# Fitting a nanobody to ParE

An arginine projects from a helix of the target, the plasmid stabilization system protein ParE from Verrucomicrobiota, and hydrogen-bonds to the backbone of the starting nanobody's CDR3 loop.

Target sequence: MKVLVTSDALGDLQQSYAFYERQEKGLGTYFRQCITKDLTDLQMTAGIHSAICGYLHVNSVKFNSIIYYRVEKHIAVVKAIVDGRIAPEKRDRILKRRI

Starting nanobody: QVQLVETGGGLVQPGGSLRLSCTASGYTFNDDYMNWVRQAPGKGLEWLSGISPGSMLLYYVDSVKGRFTISRDNAKNTLYLQMNSLQPDDTAVYFCARSKFLTFGPRQLDYWGQGTQVTVSS

Predicted starting complex, target first:
């Protein structure tokens, strides 16, 4: 299935990249490499995951990020990539804004 | 010697369309993430869109989503940008560029073409 990453989700990635790179030089680059693989894997697995707030979701393999997506006209549209440790209320507010 | 060469730029009226091409020579880009970036006069670089090696992962910034379509033909070693509904603020030099991974900023691109001018004017 094709995967389309929205501008909101790209903003999430940039924010996470900057966060990890500030913690340790090269950690943001490692995050970028790992999330690239997670999104590549989504091409094969899209549609089989559980739903929350009307979004399908999948955990990153190497990071605490959760990838939230919808299937729209046979395209997996990734709308958010956020830390799985945020409060459920904050997660729900983010997801509702990006429908 | 590795080269990326953009073609297809030119002058177009508002609401018009152009198709840009970027052809690689000296190597095969089958394994690269390919990207389009633009630079308007007196402005910084703006990353626009990217496509994975297999064309299965796509991304666009909001300013071009729905108007621009990225594609590639790996057999021809060529990347494309179909630009529709062009407006004066789309006027810029357009570059193709490559990376090894998903890109969300111009500093993540490791090789650039020379650029092609697009001018949208009445």

Numbering is sequential along each chain and follows no antibody scheme. The arginine is target R32. Beside it, CDR3 covers a helical patch formed by target L10, L13, Q14 and Y17, while CDR2 pairs with the target strand from V3 to V5.

All structures and binding effects here are computed, not measured. Each variant is compared with the parent, the best design so far.

## 1. What does Y33E/L58T do?

Binder Y33, in CDR1, rests on target T36. In CDR2, L58 makes backbone hydrogen bonds with target V3 and V5.

Result: Predicted affinity falls sharply, and no reliable binding pose emerges. Threonine can make the same backbone bonds, so trading an aromatic ring for a charge may be the costlier edit, though neither is tested alone.

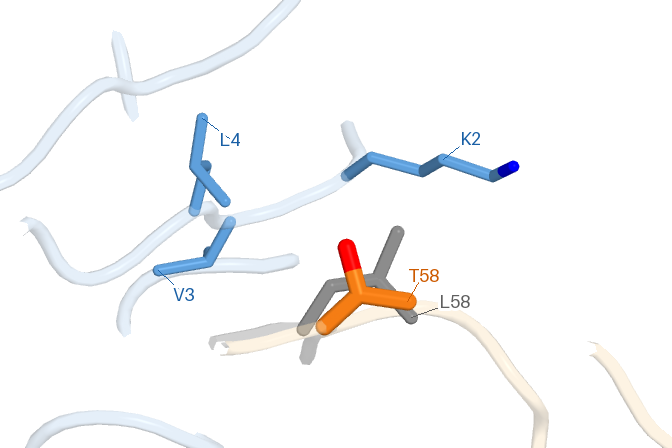
L58T overlaid on the parent's pose, with the old side chain gray, the new one orange and target K2, V3 and L4 blue. These views use one predicted model apiece and draw its polar contacts as dashes; the text goes by what most predictions agree on, which may be fewer bonds.

## 2. How does F104N/Q108T fare?

In CDR3, F104 covers the helical patch and target R32. Binder Q108 lies against R32 and bonds to it through its backbone.

Result: The pair is expected to reduce affinity. N104 reaches only target L10, T108 merely grazes R32, and binder F101 loses much of its hold. The smaller polar side chains probably leave the patch uncovered.

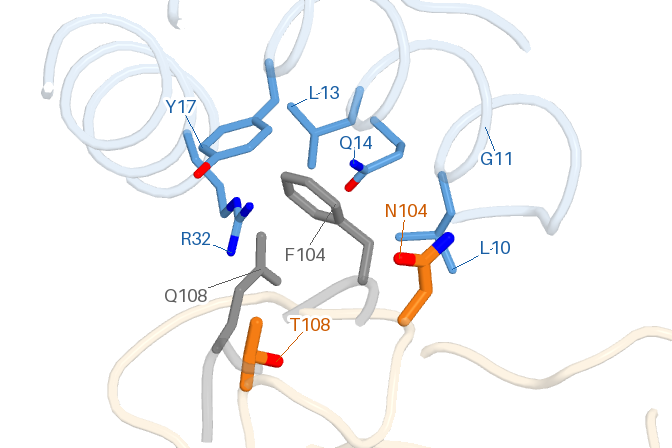
F104N/Q108T beside target L10, L13, Q14, Y17 and R32.

## 3. What follows from L102F/Q108F?

CDR3's L102 leans on target T36, and its backbone bonds to R32 and T36. Binder Q108 also holds R32.

Result: Predicted affinity falls steeply. The nanobody docks differently, with F102 against target V3, V5, L39, T40 and Q43, and F108 on target K2. The original arrangement may lack room for a ring at 102.

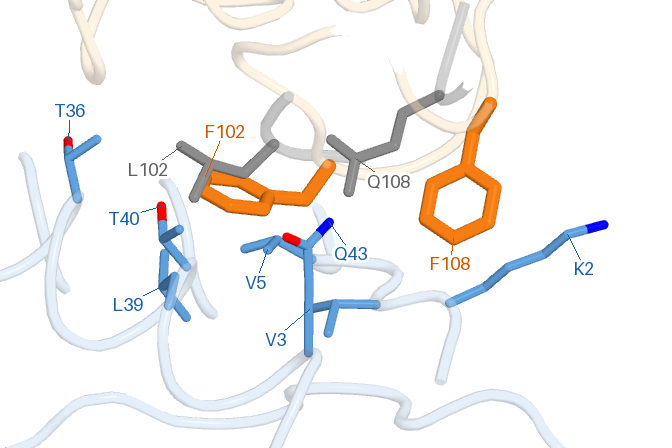
L102F/Q108F near target K2, V3, V5, L39 and Q43, with the parent overlaid.

## 4. What about M56D/L102K?

CDR2's M56 touches target M1, K2 and Q43 and pairs with the V3 backbone. Binder L102 engages target R32 and T36.

Result: These edits are expected to reduce affinity greatly, and the nanobody cannot be placed with confidence. Both put charges, which are costly to bury, where nonpolar side chains sat, and K102 may also repel R32.

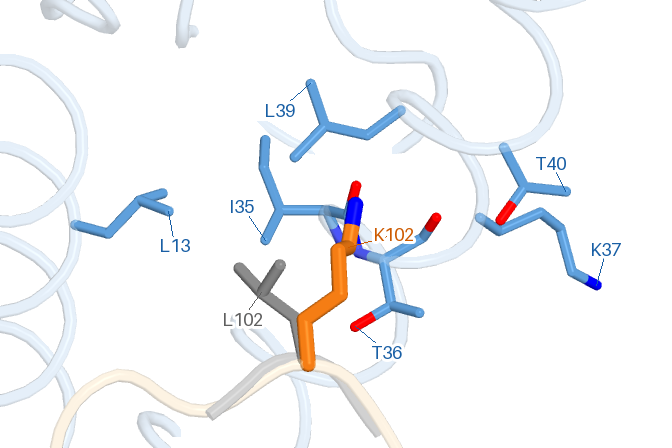
L102K on the parent's pose, among target L13, T36 and L39.

## 5. How does L57I/F104W compare?

CDR2's L57 sits against target V3 and L39. Binder F104 spans the helical patch and target R32.

Result: Predicted affinity rises, and this variant becomes the parent. Both new residues keep the old contacts, and W104 adds a hydrogen bond to target Q14. Binder T103 gains one to R32, while L102 stops packing against target T36. Tryptophan's broad ring and NH donor plausibly suit this partly polar patch, though I57 may contribute.

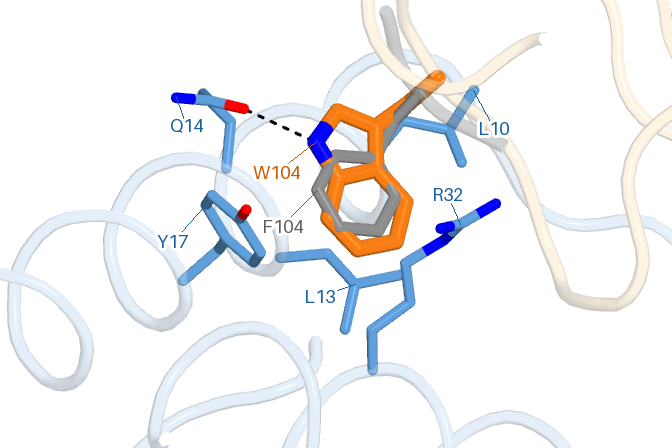
F104W with target L10, L13, Q14, Y17 and R32.

## 6. What does M56L/F101Y change?

Binder M56 lies along target M1, K2 and Q43. CDR3's F101 rests on target R32, Q33 and T36.

Result: Predicted affinity falls. Y101 reproduces the old contacts, but L56 lets go of target M1 and K2, suggesting that methionine's long, flexible chain fits the target's N-terminus better.

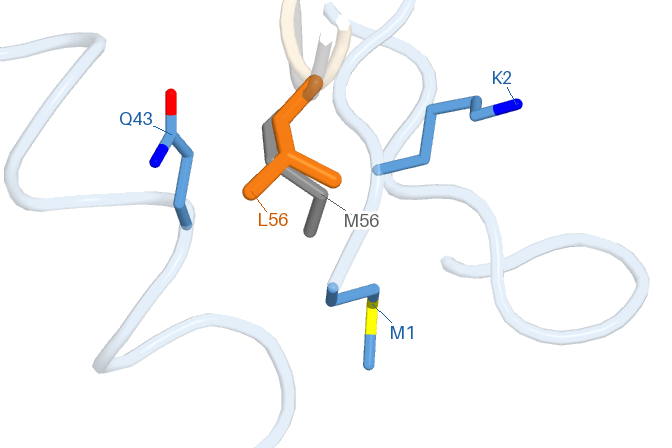
M56L beside target M1, K2 and Q43.

## 7. What happens with I57K/F101W?

Binder I57 contacts target V3 and L39, and F101 lies on the target's R32 helix.

Result: There is a large fall in predicted affinity, with no dependable pose. Lysine is probably a poor partner for two hydrophobic residues, and the bulkier W101 may add strain.

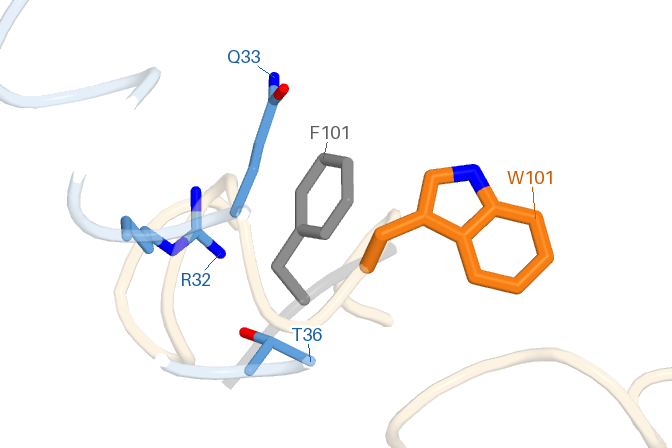
F101W on the parent's pose, beside target R32, Q33 and T36.

## 8. How does M56L/L102D fare?

Binder M56 meets the target's N-terminus and Q43, while the L102 backbone bonds to target R32 and T36.

Result: The variant is expected to reduce affinity severely, and its placement is uncertain. The fall exceeds that of the earlier M56L variant, hinting that position 102 tolerates aspartate poorly despite the nearby arginine.

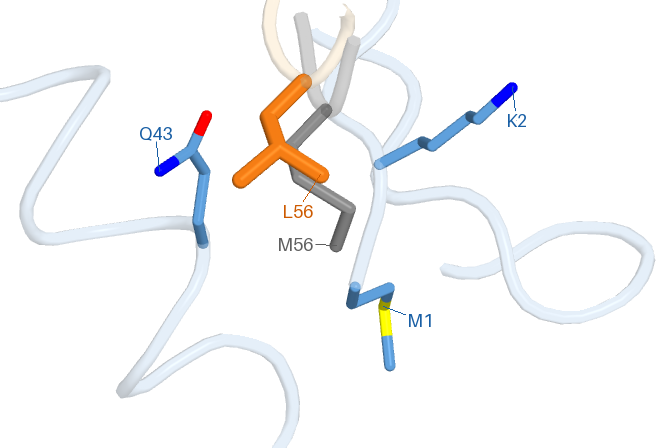
M56L with target M1, K2 and Q43.

## 9. What does I57S/W104M do?

Binder I57 touches target V3 and L39. W104 covers the helical patch and bonds to target Q14.

Result: Predicted affinity falls far below the parent's. S57 trades its nonpolar contacts for a hydrogen bond to target Q43, and M104 loses target L10, Y17 and the Q14 bond. Binder F101 and T103 also lose their bonds to R32. Thinner hydrophobic packing in both loops is the likely cause.

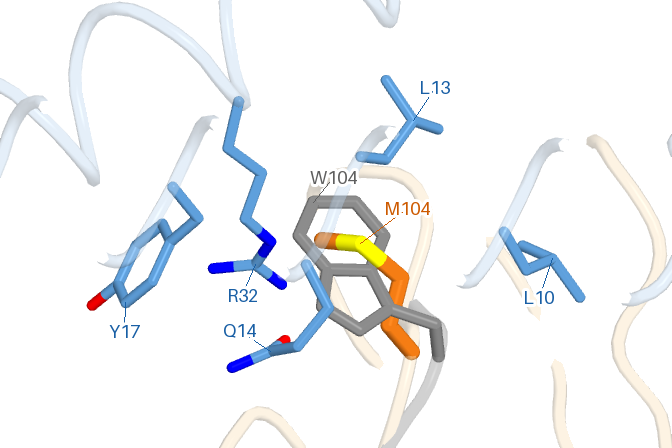
W104M against target L10, L13, Q14, Y17 and R32.

## 10. What about Y59K/L102E?

CDR2's Y59 lies on target V5 and L10. Binder L102 holds target R32 and T36 through its backbone.

Result: Predicted affinity falls heavily, and no trustworthy pose is found. Both charges would sit near nonpolar target surface, which probably cannot repay the loss of their surrounding water.

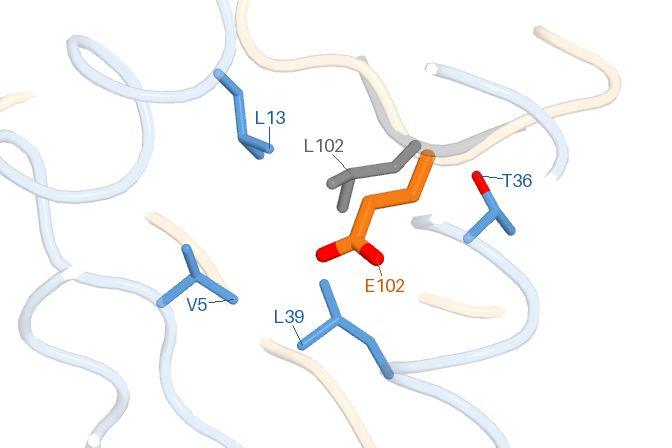
L102E on the parent's pose, near target V5, L13, T36 and L39.

## 11. What follows from M56F/F101I?

Binder M56 contacts target M1, K2 and Q43. F101 touches target R32, Q33 and T36, with a backbone bond to R32.

Result: The pair is expected to reduce affinity substantially. F56 misses target M1, I101 loses T36 and the R32 bond, and binder I57 leaves target V3. Other CDR3 bonds to R32 shift or vanish. Both edits stay hydrophobic, so shape seems to be the problem.

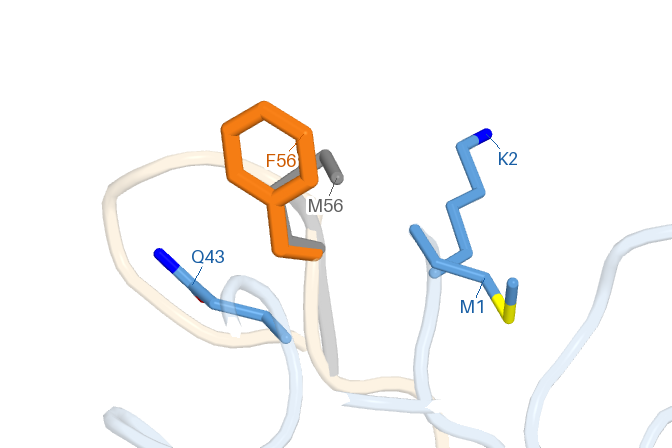
M56F near target M1, K2 and Q43.

## 12. How does T103Y/W104Y compare?

In CDR3, T103 hydrogen-bonds to target R32, and W104 covers the helical patch with a bond to target Q14.

Result: Predicted affinity falls. Y104 keeps the packing without that bond, and Y103 only brushes target L10. Binder positions 101 to 103 all lose their hydrogen bonds to R32, which may explain the decline.

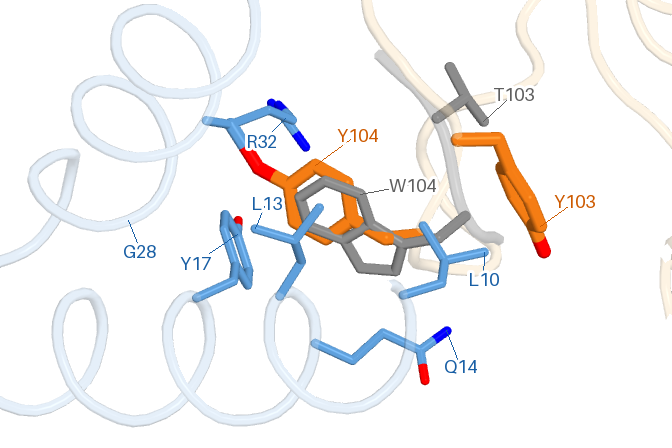
T103Y/W104Y among target L10, L13, Q14, Y17 and R32.

## 13. What does L58Y/F101N change?

Binder L58 pairs with the backbone of target V3 and V5. F101 rests on target R32, Q33 and T36.

Result: Predicted affinity is essentially unchanged, and the parent stays. Y58 keeps the pairing and adds packing against target K2, V3 and L4, while N101 retains the old partners. A gain at 58 might offset a loss at 101, or both edits may be neutral.

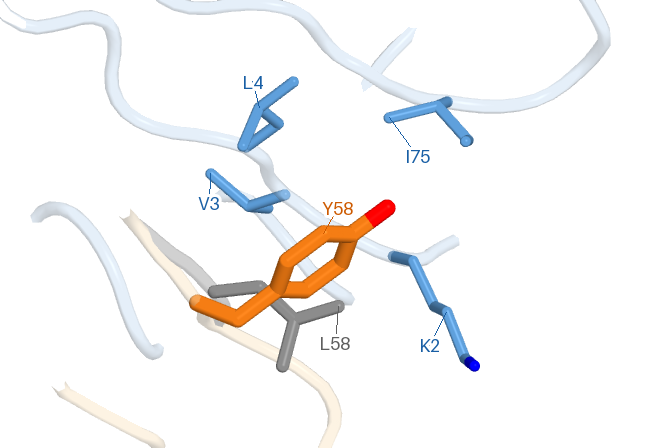
L58Y beside target K2, V3, L4 and I75.

## 14. What happens with F101Y/L102I?

Binder F101 lies on the target's R32 helix. L102 contributes only backbone bonds, to target R32 and T36.

Result: These edits are expected to enhance affinity, and both are carried forward. I102 keeps those bonds and reaches target V5, L10 and L13, although binder W104 loses its Q14 bond. Y101 has the same partners as before, so isoleucine's fit into this hydrophobic cluster is the likelier, but unproven, explanation.

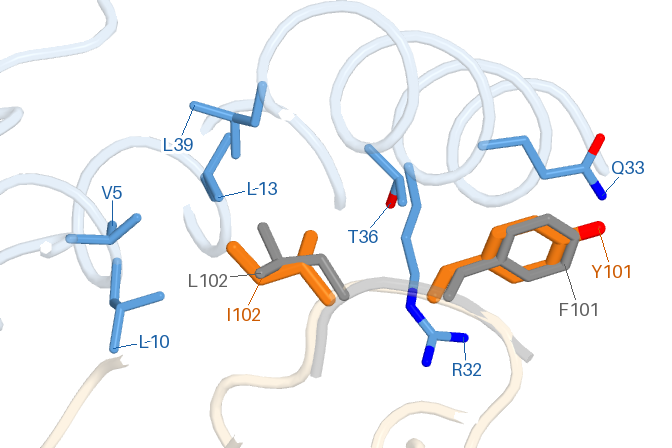
F101Y/L102I with target V5, L10, L13, R32, Q33 and T36.

## 15. How does Y101W/W104S fare?

Binder Y101 touches target R32, Q33 and T36, and W104 spans the helical patch.

Result: Predicted affinity falls sharply. S104 retains only target L10, and binder W101, T103 and Q108 lose hydrogen bonds to R32. Extra packing by I102 on target T36 and L39 apparently cannot make up for these losses.

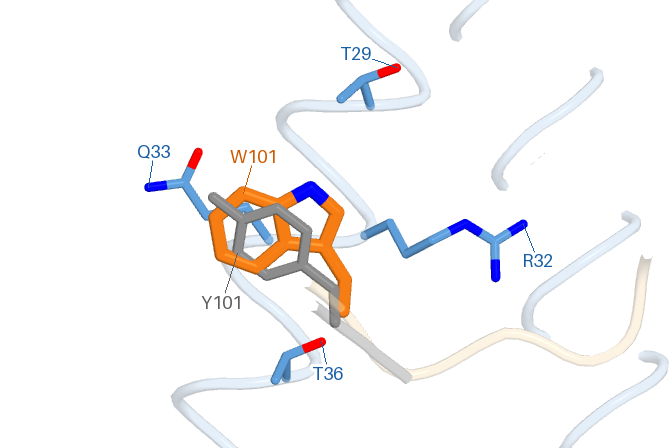
Y101W beside target T29, R32, Q33 and T36.

## 16. What does M56F/S99H do?

Binder M56 meets target M1, K2 and Q43. CDR3's S99 hardly reaches target R32.

Result: The variant is expected to reduce affinity. H99 packs against R32 and hydrogen-bonds to it, but binder Y101 loses its own bond there. F56 again misses target M1, and I102 leaves target L10. The new bond seems to replace an existing one while packing suffers.

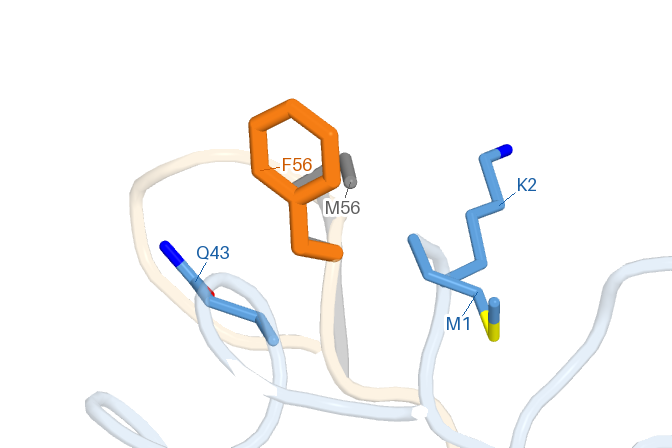
M56F alongside target M1, K2 and Q43.

## 17. What about G54D/Q108F?

CDR2's G54 has no consistent target contact. Binder Q108 rests on target R32 and bonds to it through its backbone.

Result: Predicted affinity rises, and both edits are kept. D54 hydrogen-bonds to target Q43, F108 lies against target Y17 and R32, and I102 gains packing on T36. Together these probably outweigh the R32 bonds lost at binder positions 103 and 108. Q108F also appears in variant 3, so its effect may depend on the surrounding residues.

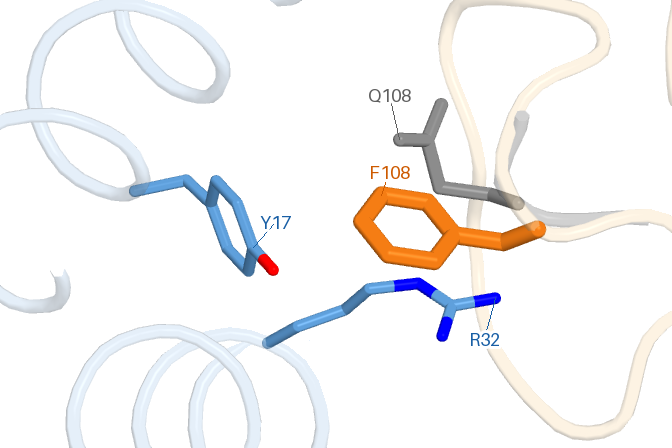
Q108F beside target Y17 and R32.

## The resulting design

The best design carries G54D/L57I/F101Y/L102I/W104/Q108F, where W104 comes from the edit F104W. Its predicted affinity is far above that of the start, and its interface is modelled with confidence.

Final nanobody: QVQLVETGGGLVQPGGSLRLSCTASGYTFNDDYMNWVRQAPGKGLEWLSGISPDSMILYYVDSVKGRFTISRDNAKNTLYLQMNSLQPDDTAVYFCARSKYITWGPRFLDYWGQGTQVTVSS

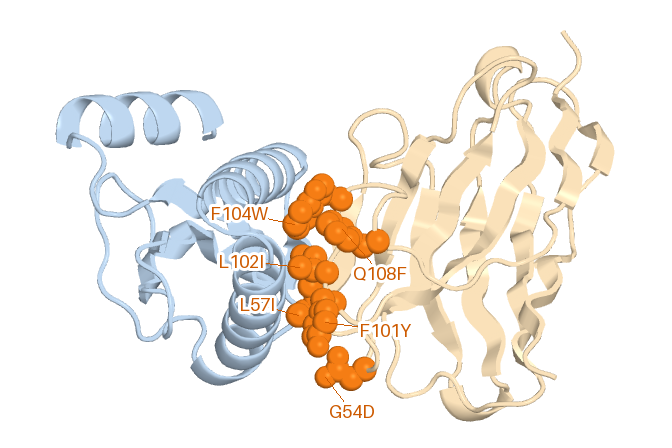
The whole final complex, with the target pale blue, the binder pale orange and side chains that differ from the start as orange spheres.

## What ParE wants from a binder

Because the edits come in pairs, preferences at single positions are inferences.

In CDR2, the predictions favor backbone pairing from positions 56 and 58 to target V3 and V5. Around it they favor flexible methionine at 56, an aliphatic residue at 57 against target V3 and L39, and tyrosine at 59 over target V5 and L10. Aspartate at 54 offers target Q43 a hydrogen bond.

In CDR3, they favor tryptophan at 104 across the helical patch, isoleucine at 102 toward target V5, L10 and L13, and phenylalanine at 108 beside target Y17 and R32. The backbone at 101 and 102 should keep its bonds to R32, which phenylalanine, tyrosine or asparagine at 101 can allow.

The predictions disfavor charges at binder positions 33, 56, 57, 59 and 102, a ring at 102, tryptophan or isoleucine at 101, and small or nonaromatic side chains at 104.